The target is a FadR/GntR family transcriptional regulator from an unclassified Streptomyces.

Target sequence: MAIGRTTLSQHVAQEIIGEIKLRGLRAGDEIPAEAELAERHGVNRLDVREAIRTLVACGALILSQGKRARVAVPAPAVLEQILDFRLSQNSMDLADLLDTRRVIEAELARRAAVRRGAGEGSMTEVDRALATMGHAVGEPEAFIAADLAFHQAVAELAASGPFSFVLTAMNGILLDSRRASYHGRERRGRVRKPRAMRTGASPTRSPVATGIARPRP

Starting binder: MTQEEVKESYEAMKKALHKYVDERAKEMTPEEKKLRLKDVDVNLETIFTYQMKVAKIDEKKKKKKKKK

Every structure and outcome here is computed, with no binding measurements behind them.

The first design combines Tyr20Phe, Lys38Ala and Thr46Ala in the binder. Tyr20 rests on the target's Pro140 and Tyr182, Lys38 touches its Leu98 and pairs with Asp99, and Thr46 hydrogen-bonds to its Glu105 beside His151. The design ranks about level with the start, which is retained. The binder shifts, Phe20 keeps only Pro140, Ala38 grazes Leu98, and Ala46 sits against Glu105. The lost polar contacts may matter little, although opposing effects could cancel.

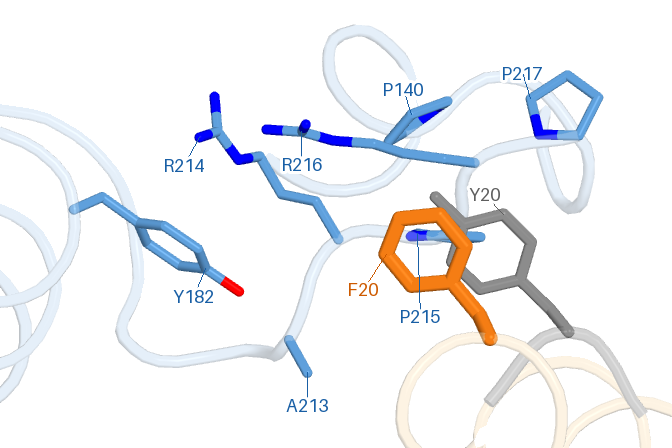
Tyr20Phe near target Pro140 and Tyr182, with the old side chain gray, the new one orange and target residues blue. Here and below, any dashes link polar atoms that lie close in one sampled model; the text counts only contacts that most of the models share.

Next come Leu35Trp, Thr49Met and Lys53Tyr. Leu35 lies against target Leu94, Ala95 and Leu98, while Thr49 and Lys53 meet target Ala109 and Ala113, respectively. The ranking hardly moves, and the start stays. On the target, Trp35 touches Leu94, Met49 moves to Ala106, and Tyr53 adds Arg110. The larger side chains seem to trade contacts without a net benefit.

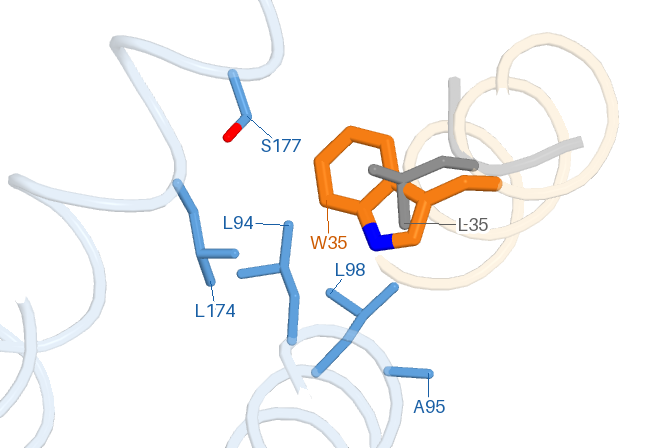
Leu35Trp beside target Leu94, Ala95 and Leu98.

Asn43Tyr, Lys53Ile and Val54Phe are tried together. Asn43 hydrogen-bonds to target Arg101, Asp147 and Arg178; Lys53 and Val54 touch target Ala113, with Val54 also reaching Arg116. This design ranks far lower and cannot be placed reliably on the target. A bulky ring may disrupt the polar network around Asn43, but the other replacements could also be responsible.

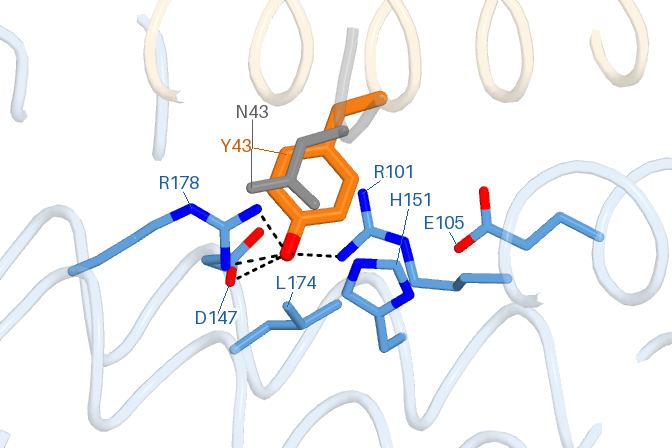
Asn43Tyr among target Arg101, Asp147 and Arg178.

Thr46Val alone swaps a hydroxyl for a methyl in the residue that hydrogen-bonds to target Glu105 and touches His151. It ranks higher and becomes the best design so far. Valine loses the hydrogen bond but stays against both residues, and binder Glu45 gains packing with target Arg102. The site probably values a snug nonpolar shape over the hydrogen bond, which fits the lack of gain in the design with the smaller alanine.

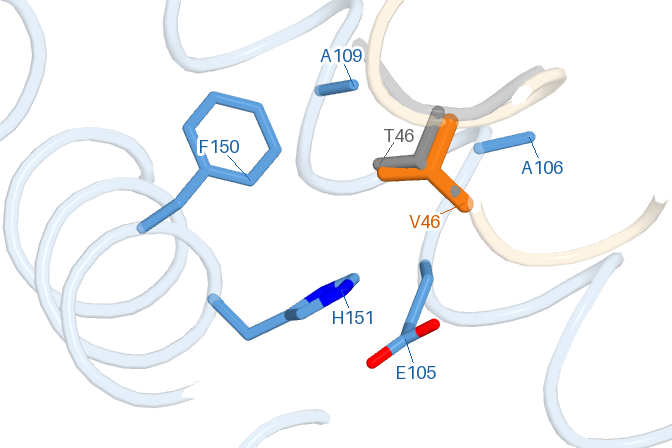
Thr46Val beside target Glu105 and His151.

With Val46 carried forward, the next replacements are Glu27Pro, Arg36Phe and Gln51Leu. Glu27 touches target Arg185, Arg36 hydrogen-bonds to target Ser177 and contacts Ser181, and Gln51 meets target Leu130. The result ranks much lower, with no dependable binding arrangement. Proline may disturb the binder's first helix, and phenylalanine cannot keep arginine's hydrogen bond, but neither effect is isolated.

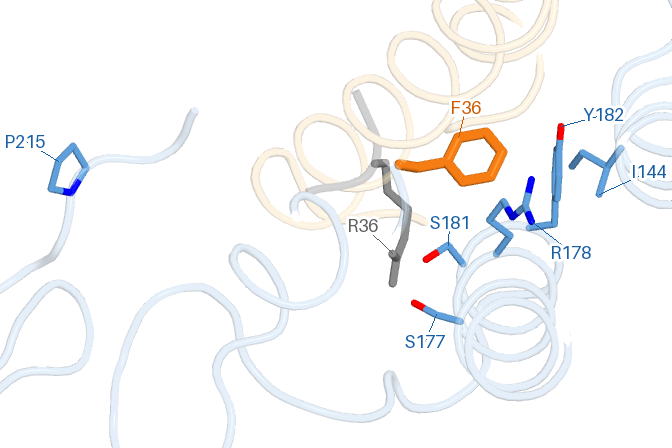
Arg36Phe near target Ser177 and Ser181.

Asp39Thr replaces an aspartate that touches target Leu98 and forms salt bridges with target Arg101 and Arg178. The design ranks lower. Threonine retains only packing against Arg178, suggesting that these arginines favor a negatively charged partner.

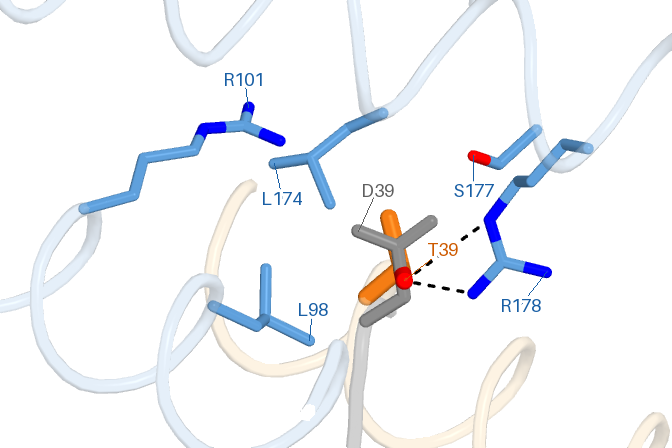
Asp39Thr facing target Leu98, Arg101 and Arg178.

Another design joins Arg24Glu and Met28Val with Asn43Tyr. Arg24 has no consistent partner, Met28 brushes target Arg185, and Asn43 hydrogen-bonds to target Asp147. It ranks far below the best design so far, and its placement is uncertain. A repeat drop with different companions casts suspicion on Tyr43 without proving it the cause.

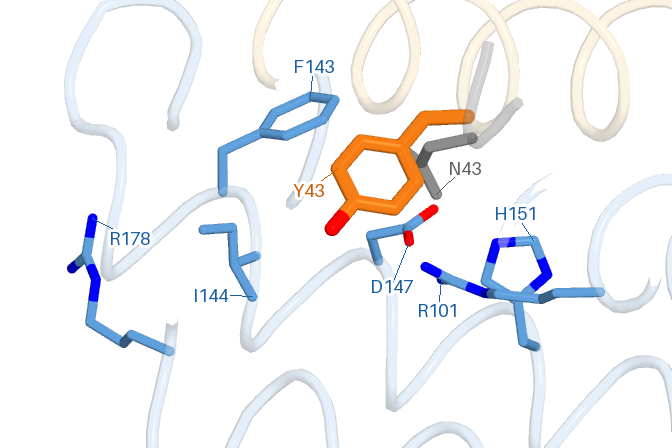
Asn43Tyr near target Arg101, Asp147 and His151.

Tyr50Met changes a residue nestled among target Ala109, Ala112, Ala113, Val126, Leu130 and Phe150, and hydrogen-bonded to Arg116. This single replacement ranks far lower and yields no reliable complex. Methionine is hydrophobic, but it probably cannot substitute for the broad, rigid ring and its hydroxyl.

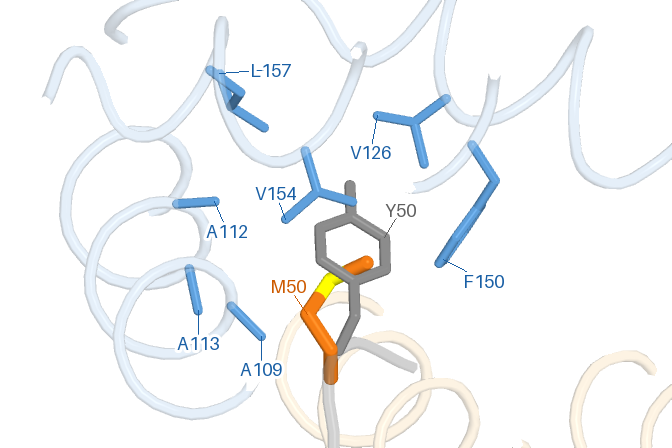
Tyr50Met among target Ala109, Ala113, Val126 and Phe150.

Arg36Asn, Lys38Glu and Ile57Met follow. Arg36 contacts target Ser177 and Ser181, Lys38 lies on target Ala95 and Leu98 while pairing with Asp99, and Ile57 skims target Ala113, Val114 and Gly117. The design ranks much lower, leaving no trustworthy contacts to inspect. Repulsion between Glu38 and target Asp99 is one possible contributor.

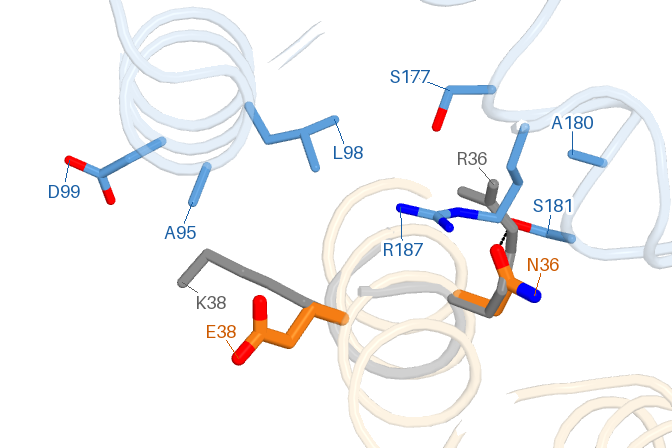
Arg36Asn and Lys38Glu near target Asp99, Ser177 and Ser181.

The next design carries Arg36Lys, Thr49Val and Lys61Arg. Arg36 hydrogen-bonds to target Ser177 and touches Ser181, Thr49 rests on target Ala109, and Lys61 hydrogen-bonds to the backbone of target Gly117. It ranks higher, and all three replacements are carried forward. Lys36 keeps only Ser181, Val49 adds target Arg110, and Arg61 packs against Gly117 while preserving the hydrogen bond. The extra packing may explain the gain, though no one replacement can take the credit.

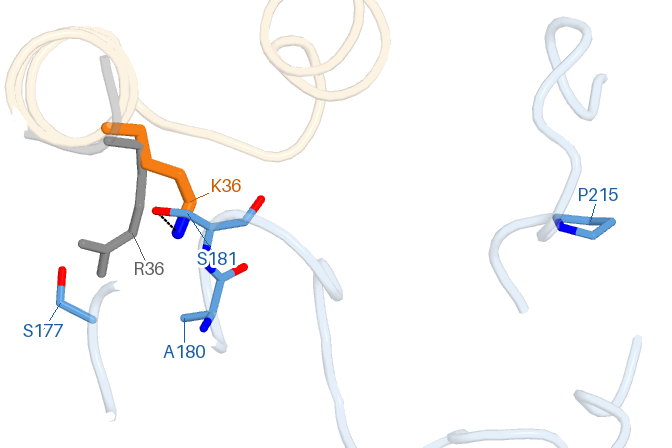
Arg36Lys beside target Ser177 and Ser181.

Tyr20Gln, Val42Ile and Ile47Lys are then combined. Tyr20 touches target Pro140 and Tyr182, Val42 meets target Arg102, and Ile47 sits on target Met133 and Phe150. The combination ranks far lower. The binder shifts, Gln20 makes only glancing contacts, and Ile42 adds target Leu98. Lys47 forms a salt bridge with target Asp147, which loses its hydrogen bond to binder Asn43. Putting a charge in a hydrophobic patch may cost more than the new ion pair returns.

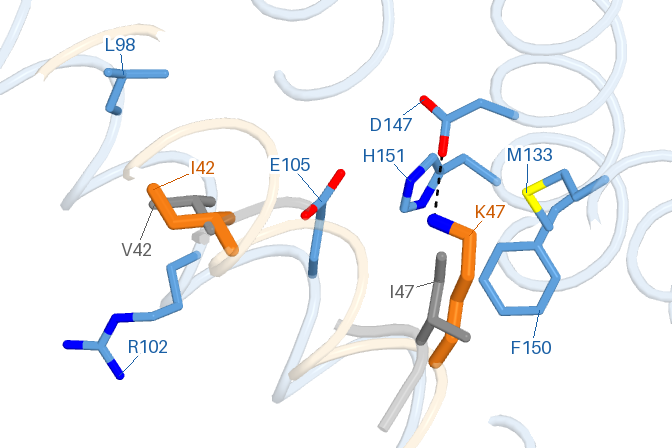
Ile47Lys and Val42Ile with target Arg102, Met133, Asp147 and Phe150.

Asp39Glu comes with Tyr50Arg and Arg61Trp. Asp39 pairs with target Arg101, Tyr50 fills the pocket around target Val126 and Phe150, and Arg61 holds target Gly117. This design also ranks far lower, with no convincing placement. Losing Tyr50 could be enough, given the methionine result, although the other replacements may contribute.

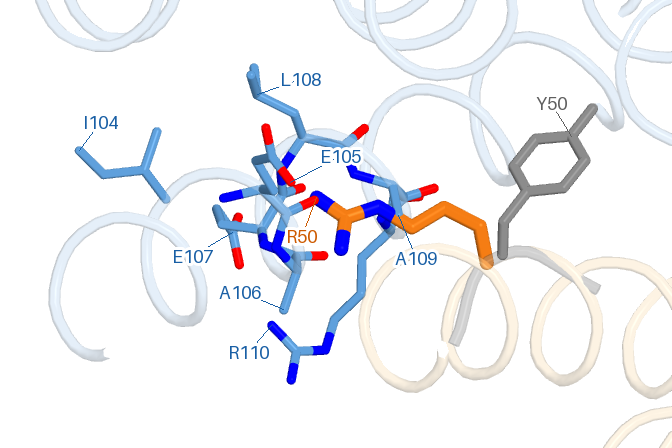
Tyr50Arg laid onto the earlier design's pose, near target Glu105, Ala106 and Ala109.

A further design groups Tyr20Gln, Asp39Glu and Phe48Tyr. Tyr20 contacts target Pro140 and Tyr182, Asp39 contacts target Leu98 and Arg101, and Phe48 has no regular partner. It ranks lower. In the shifted complex, neither Gln20 nor Tyr48 steadily engages the target, and Glu39 touches Leu98 without the salt bridge. Side-chain length may therefore matter alongside charge at position 39, though losing the Tyr20 ring could also explain the drop.

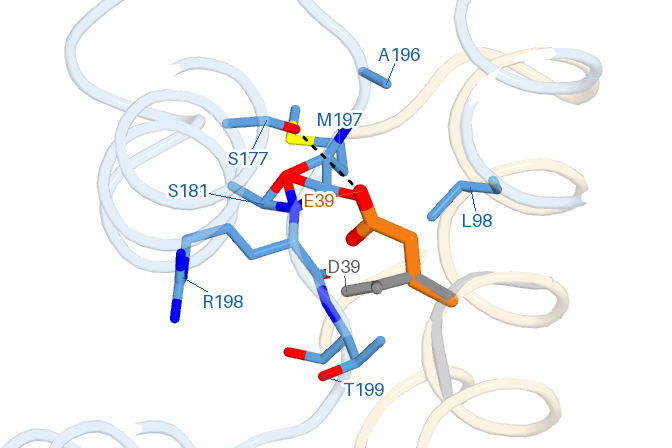
Asp39Glu near target Leu98, Ser177 and Ser181, with the old binder laid onto the new pose.

Leu17Asp, Glu32Arg and Leu35Val are tried next. Leu17 lies on target Val137 and Phe143, Glu32 grazes target Arg185, and Leu35 covers target Leu94, Ala95 and Leu98. The design ranks much lower, and its position on the target is unresolved. A charge at position 17 and a shorter side chain at 35 may both suit these nonpolar surfaces poorly.

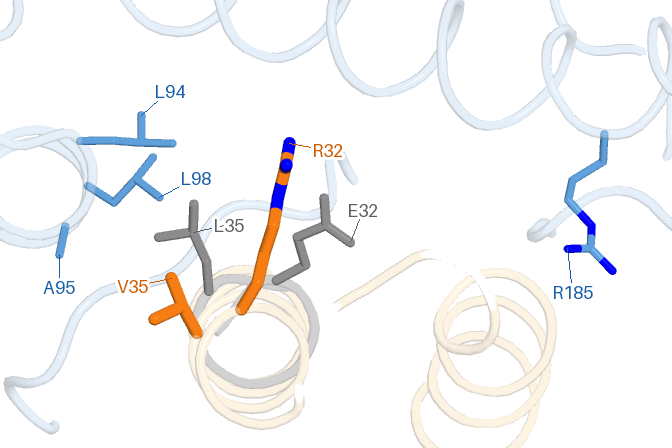
Leu35Val and Glu32Arg near target Leu94, Leu98 and Arg185.

Leu17Gln, Arg24Met and Leu35Trp change the same leucines, facing target Phe143 and Leu98 respectively, plus an arginine that brushes target Ile212. This design ranks higher and is kept. Gln17 retains Phe143, Trp35 retains Leu98, and Met24 has no stable contact. Binder Asn43 gains target His151, while binder Lys38 loses its salt bridge. The contacts do not clearly explain the gain, and Trp35 also appeared in a design that ranked level.

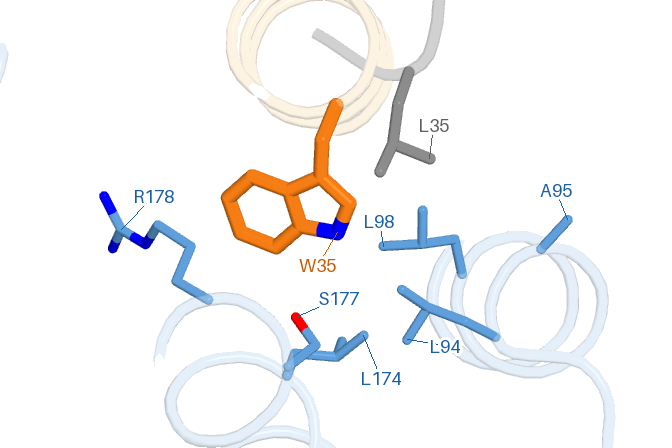
Leu35Trp near target Leu94, Leu98 and Leu174.

That design is the best overall and ranks far higher than the start. It carries Leu17Gln, Arg24Met, Leu35Trp, Arg36Lys, Thr46Val, Thr49Val and Lys61Arg, and its interface is predicted with confidence.

Final binder: MTQEEVKESYEAMKKAQHKYVDEMAKEMTPEEKKWKLKDVDVNLEVIFVYQMKVAKIDEKRKKKKKKK

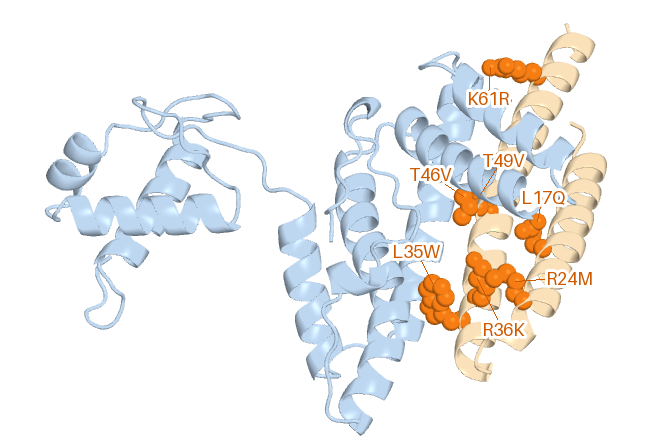
The final complex, with the target pale blue, the binder pale orange and the replaced side chains as orange spheres.

The predictions favor a binder whose second helix carries most of the interface. They support tyrosine at binder position 50, in the target pocket lined by Val126, Leu130 and Phe150, aspartate at 39 opposite target Arg101, and valine at 46 against target Glu105 and His151. Less directly, they favor asparagine at 43 beside target Asp147 and a hydrophobic residue at 47 on target Met133 and Phe150. Binder Lys36, Val49 and Arg61 are supported only as a group, as are Gln17, Met24 and Trp35. From the first helix, Met13 and Gln17 cover target Phe143, and Tyr20 rests on target Pro140.

The predictions argue against giving up the ring at binder position 50 or the short acidic side chain at 39. Combined replacements also suggest avoiding a bulky ring at 43, a positive charge at 47, negative charges at 17 and 38, glutamine at 20 and proline at 27.